Student: The site on this target, a response regulatory domain-containing protein from Cyclobacteriaceae, features a tyrosine on a loop. Here are the sequences.

Target: MLQANESRIKAIVYDFAPSNTVKILDMINNLPFVENLGTVYSQDSIEEKIIEHKANLVFVNICYKMRSGKFSPDQVIERIKTLNPLAKIILCKSHIGPLLRQLYLHQGFDFVIDKVNDFDKIPDLLHSISAEKESQNAAMVA

Starting minibinder: SRREIIEREKREFKREYKRDYERFRERLRERLGELVSDEIIDALLDEALAVAVEEAGGNLAEAAEILAIMVEEVIELMLAYLRAEAEARA

Co-folded model of the target and the binder:
Amino acid sequence: MLQANESRIKAIVYDFAPSNTVKILDMINNLPFVENLGTVYSQDSIEEKIIEHKANLVFVNICYKMRSGKFSPDQVIERIKTLNPLAKIILCKSHIGPLLRQLYLHQGFDFVIDKVNDFDKIPDLLHSISAEKESQNAAMVA
Amino acid sequence: SRREIIEREKREFKREYKRDYERFRERLRERLGELVSDEIIDALLDEALAVAVEEAGGNLAEAAEILAIMVEEVIELMLAYLRAEAEARA
Repeated sequence: MLQANESRIKAIVYDFAPSNTVKILDMINNLPFVENLGTVYSQDSIEEKIIEHKANLVFVNICYKMRSGKFSPDQVIERIKTLNPLAKIILCKSHIGPLLRQLYLHQGFDFVIDKVNDFDKIPDLLHSISAEKESQNAAMVA
Repeated sequence: SRREIIEREKREFKREYKRDYERFRERLRERLGELVSDEIIDALLDEALAVAVEEAGGNLAEAAEILAIMVEEVIELMLAYLRAEAEARA
């Protein structure tokens, strides 16, 4: 009896820049199939959201201006995927070129989004992720 | 256009922060020069600079600080990619 709640997107935003957080959260709040689990600022908080709140989608937004924490993509990705292998991790960067995009995708991010040029495309991406989760849940029940 | 603004800011950075830019290129060559071509190093630096000037919002001093961080990140990303490629061939 795997129901719609287990296929629902439960999203968090790992963000160092509050102004970008507001835009992402506002977009999520307009999507009824997405549960907004809010913003986190540490890896420990990401893990808490996965374990206790069943987060299955993580927006990663790096703010180099604050320089408050060292970002280690392999460590963040590894821990998230260990706790939830089906979780999707979306890296959000401004004006990312093809080489850097390739390197980040190879590192294990499921998607790399240019948050300036592709912001309007995120809802379609989330619809596609939701459809994938519905298909995966159907296969598990069969 | 935003693309034109970024290209202008990259040119301004290369002019006003020339020594920093060359130091970042040399840092990439030091770590990656025996593994990848100069063309790849220049492309990595160019892409990192585009991100840095965008994130700095036109503040070139902040762009230099961001680029310093990004150069080290790019080195680690490239080394991880190359290591995984070598393991896949073995």

What meets that tyrosine?

Tutor: It is the target's Y64, met by binder E55, I66, I69, M70 and E73. The binder's third and fourth helices also cover the target's loop at S94 to G97 and the helix after it. Every structure and outcome here comes from a prediction model, and real binding may differ.

Student: How is binding affected by E47Q/E55L/E73G in the binder?

Tutor: Very negatively, the model predicts. No reliable complex emerges. Originally, E47 hydrogen-bonds to the backbone of target L99 and L100, E55 rests against target Y64, and E73 hydrogen-bonds to target Y64 and Y104. Three acids go at once, so none can be singled out.

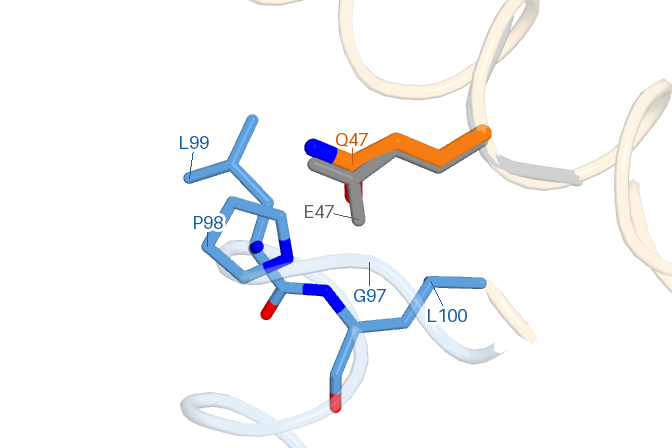
E47Q overlaid on the earlier pose beside G97 to L100, with the old side chain gray, the new one orange and target residues blue. The close-ups each come from a single predicted structure, whose polar contacts are dashed; only those that persist from model to model count as bonds in the text.

Student: Does Y81S improve complementarity with the target?

Tutor: No, predicted binding is unchanged. The tyrosine, on the fourth helix, lies against target L103 and H106, while serine keeps only H106. The ring seems dispensable.

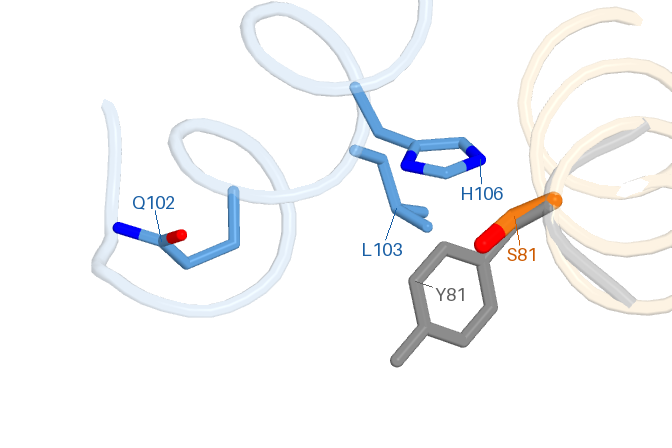
Y81S with target Q102, L103 and H106.

Student: Is L77F something I'd regret ordering, binding-wise?

Tutor: Not really; binding is expected to stay level. Phenylalanine keeps leucine's contacts with target L103, Y104 and Q107 and adds P73. Other contacts rearrange, with binder E73 no longer leaning on Y104, and the extra bulk brings no net gain.

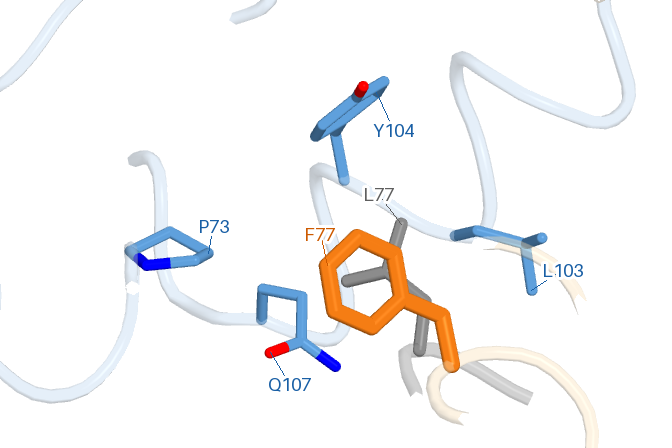
L77F with target P73, L103, Y104 and Q107.

Student: A43Y/E54L/E73T would impair recognition of the target. True?

Tutor: True, and severely, by prediction. Binder Y43 and L54 gain contact with target L99 and H95 respectively, but T73 only grazes target Y64 and Y104. Threonine is probably too short for glutamate's hydrogen bonds, a plausible cause, though not an isolated one.

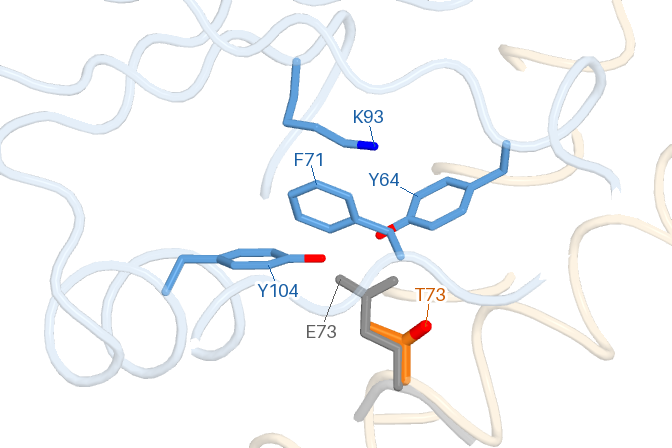
E73T with target Y64, F71, K93 and Y104.

Student: Can I order A50G/E54D/E55K without worrying about losing binding?

Tutor: No, predicted binding drops. The shorter D54 hardly reaches target S94, and K55 puts a positive charge near target K115. Binder I69 loses its contact with target Y64, and E73 its hydrogen bond there. Repulsion may contribute, as may glycine loosening the third helix.

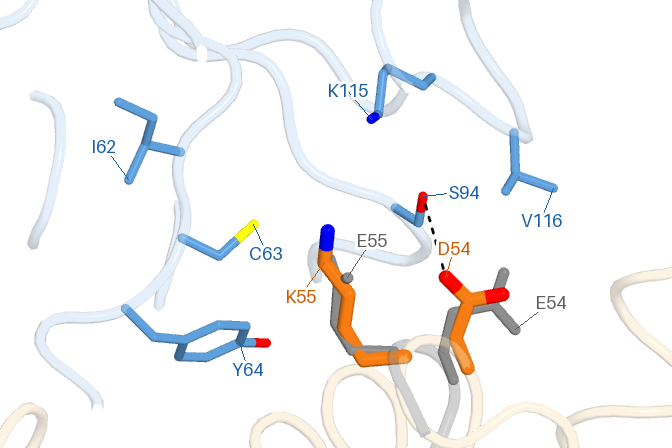
E55K and E54D with target C63, Y64, S94, K115 and V116.

Student: How would you characterise the impact of L77R on the bound state?

Tutor: Its computed stability is essentially unaltered. Arginine gives up leucine's contact with target Y104, keeps L103 and Q107, and forms a salt bridge with target D74. Its long aliphatic stem may partly stand in for leucine.

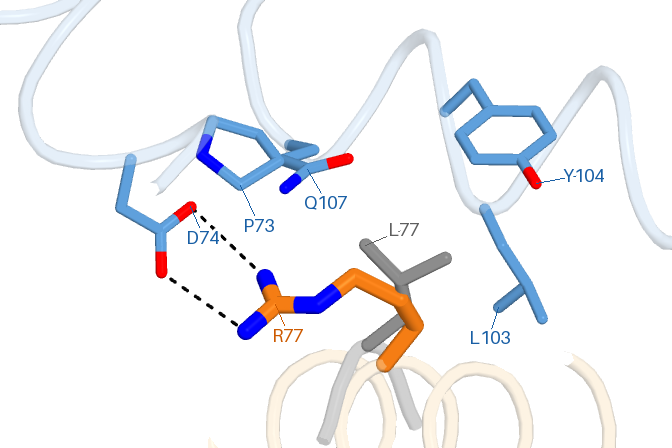
L77R with target P73, D74, L103, Y104 and Q107.

Student: What does L44F/E54R/E55M do to binding?

Tutor: Predicted binding falls sharply, and the model cannot place the binder with confidence. L44 normally touches target L99, E54 meets S94, and E55 meets Y64. Crowding or the loss of two acids could be responsible, but there are no trustworthy new contacts to check.

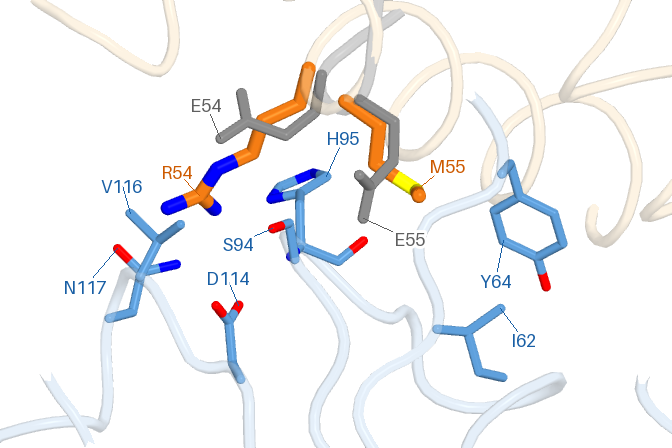
E55M and E54R overlaid on the earlier pose, near target Y64, S94, H95 and D114.

Student: Does E47L/A50S/L77F make for a better fit?

Tutor: No, modelled binding is far worse, with no dependable pose. L77F is tolerated alone, so suspicion falls on the other two. Binder A50 only brushes target H95, whereas leucine at 47 cannot make glutamate's hydrogen bonds to the target backbone, making it the likelier culprit.

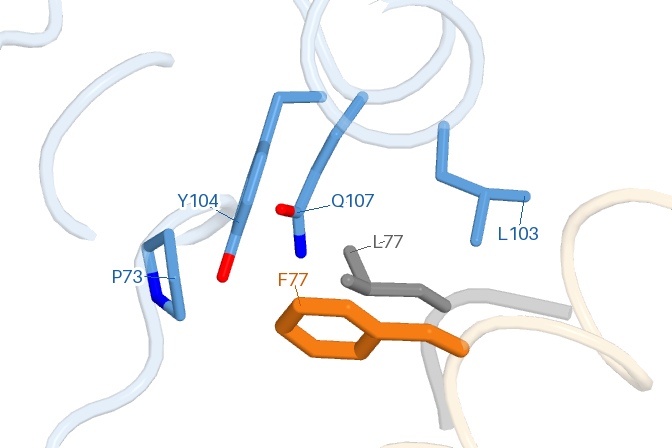
L77F with target P73, L103, Y104 and Q107.

Student: Would I regret ordering R3Y/V51I/A84D?

Tutor: No, predicted binding improves, and this becomes the best design so far. Valine at 51 only skims the target, while the larger isoleucine settles against target I96. D84 hydrogen-bonds to target H106, which alanine scarcely reaches. Position 3 has no lasting contact either way. The credit belongs to the set, and all three changes carry forward.

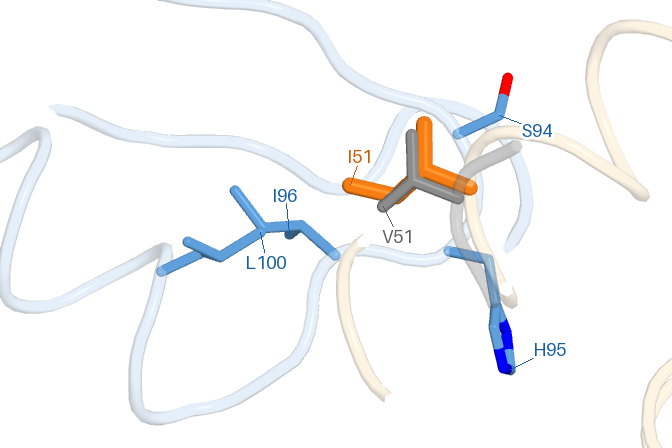
V51I with target S94, H95, I96 and L100.

Student: Adding R2E would impair recognition. True?

Tutor: Not true; predicted recognition stays steady. On the first helix, glutamate keeps arginine's contact with target V116 and adds a hydrogen bond to target H95. However, binder I51 and I69 lose touch with target I96 and Y64 respectively, perhaps cancelling the gain.

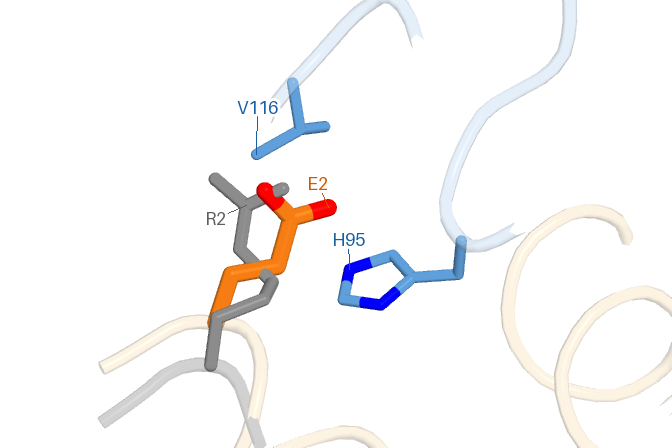
R2E with target H95 and V116.

Student: Can I order M78Q without losing binding?

Tutor: Yes, it is expected to hold. Glutamine is about as long as methionine and likewise rests on target L103, so this contact apparently tolerates a polar tip.

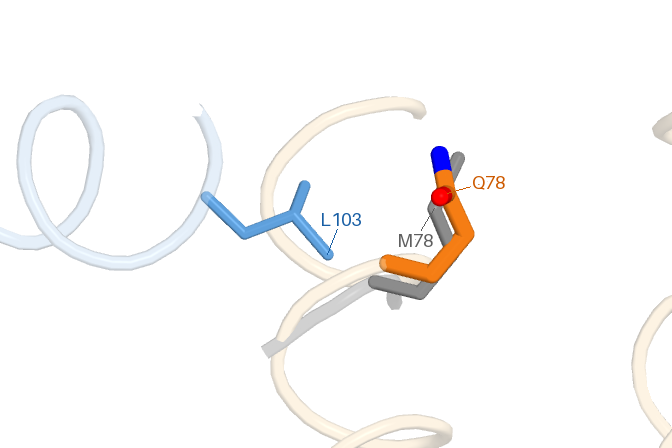
M78Q with target L103.

Student: What is the impact of E47D on the bound state?

Tutor: The model has it destabilised. Aspartate still touches target G97 and L100 but loses P98, L99 and the backbone hydrogen bonds. Binder I51 and V74 also lose their hydrophobic contacts. Backbone NH groups at the start of a helix welcome a carboxylate, and aspartate is probably too short to reach these. This round isolates position 47: charge alone is not enough.

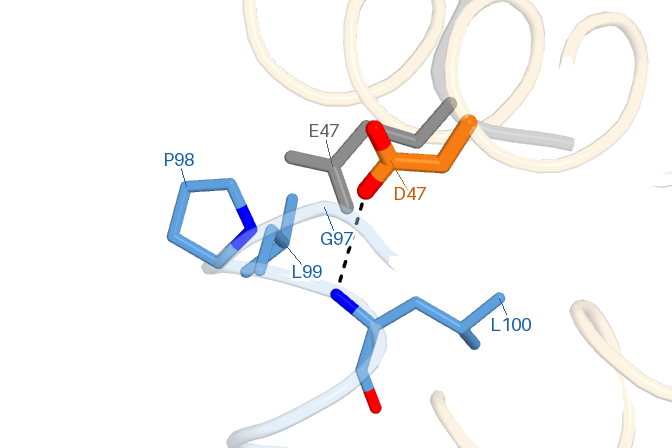
E47D with target G97, P98, L99 and L100.

Student: How is binding affected by D84F?

Tutor: It isn't, really, in the prediction. Phenylalanine loses aspartate's hydrogen bond to target H106 but still lies against it. Either the ring compensates, or that bond contributes little.

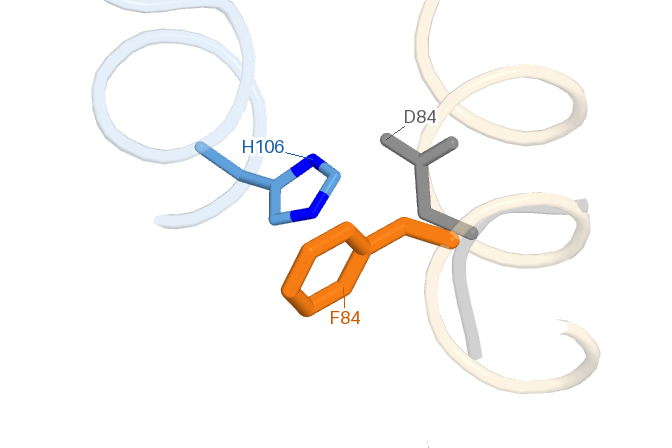
D84F with target H106.

Student: Does E47N/E55R/Y81S improve complementarity?

Tutor: No, predicted binding worsens greatly, and no convincing complex forms. Y81S is harmless alone in the starting design, which points to the lost acids. Asparagine is short and uncharged for the start of the target helix, and arginine replaces a glutamate bonded to target Y64's backbone, in a lysine-rich neighbourhood.

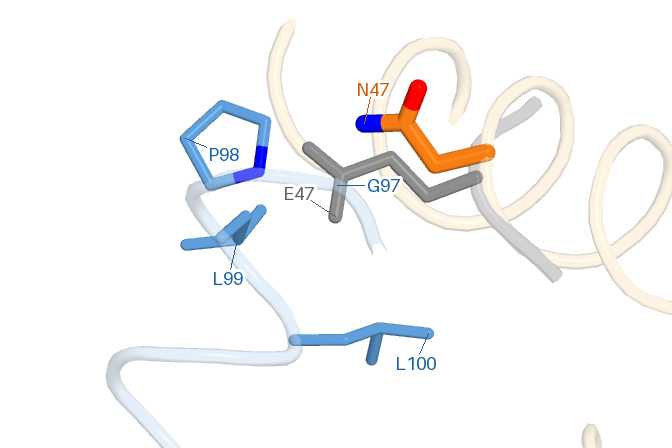
E47N overlaid on the earlier pose beside target G97 to L100.

Student: Is E47K/V74L/L77V an order I'd regret?

Tutor: Probably; computed binding gets much worse. K47 touches only target L100, without the backbone hydrogen bonds, and a positive charge is a poor match for the start of a helix. L74 makes weaker contact with L100 than valine does, and V77 loses target Y104, so the damage may be shared.

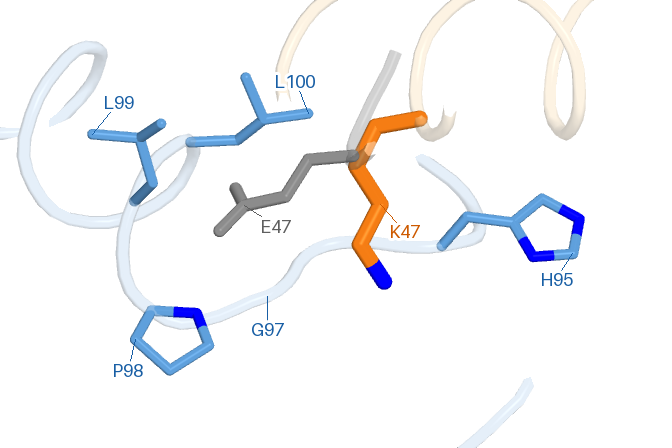
E47K with target H95 and G97 to L100.

Student: M70Y would impair recognition. True?

Tutor: Not true; predicted recognition improves, and the change is kept. Methionine touches target Y64, while tyrosine keeps that contact and also lies against target K93 and hydrogen-bonds to it. A ring with a hydroxyl seems to suit this mix of aromatic and charged neighbours. Binder E55 also gains a salt bridge to K93, though that appears in unimproved variants too.

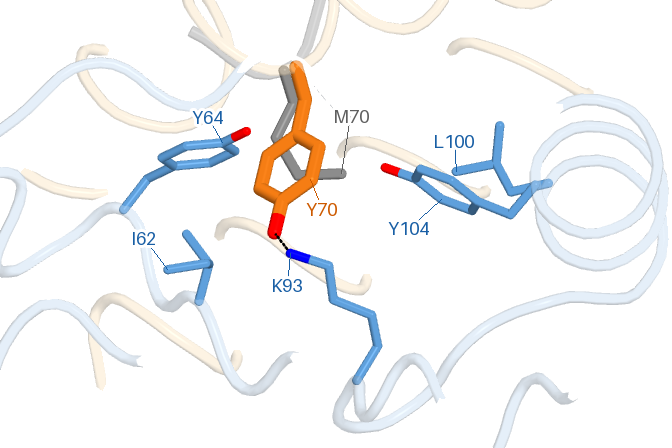
M70Y with target I62, Y64, K93, L100 and Y104.

Student: Which design is best overall?

Tutor: The one carrying R3Y/V51I/M70Y/A84D. It has a confidently modelled interface and better predicted binding than the start.

Final sequence: SRYEIIEREKREFKREYKRDYERFRERLRERLGELVSDEIIDALLDEALAIAVEEAGGNLAEAAEILAIYVEEVIELMLAYLRDEAEARA

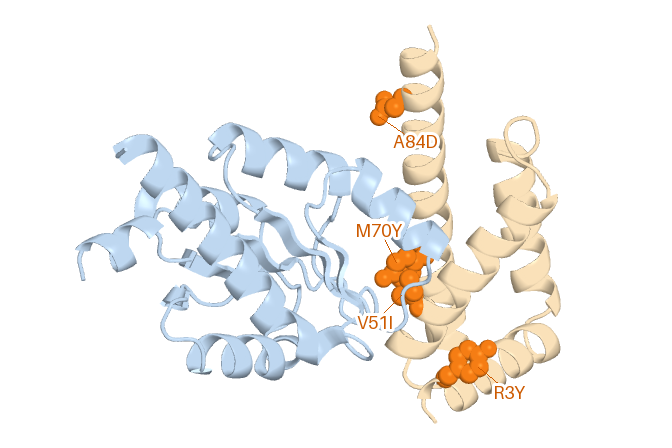
The final complex, with the target pale blue, the binder pale orange and the changed side chains as orange spheres.

Student: So what does this target want from a binder?

Tutor: The predictions favor glutamate at binder position 47, long enough to reach the backbone of target L99 and L100. Every variant replacing it fares worse, even with aspartate. They also favor tyrosine at 70, against target Y64 and K93.

Glutamates at 54, 55 and 73 look worth keeping, though they are only ever changed in combinations. E54 meets target S94, E55 meets Y64 and K93, and E73 links Y64 and Y104. Hydrophobic binder residues L44, I51 and V74 cover target L99, I96 and L100 respectively. I51 and D84 arrive together with Y3, so their individual value is uncertain.

Positions 2, 77, 78, 81 and 84 each accept quite different side chains without predicted gain or loss. The predictions argue against shortening 47 or 73, stripping these acids of their charge, and placing a positive residue at 47 or 55.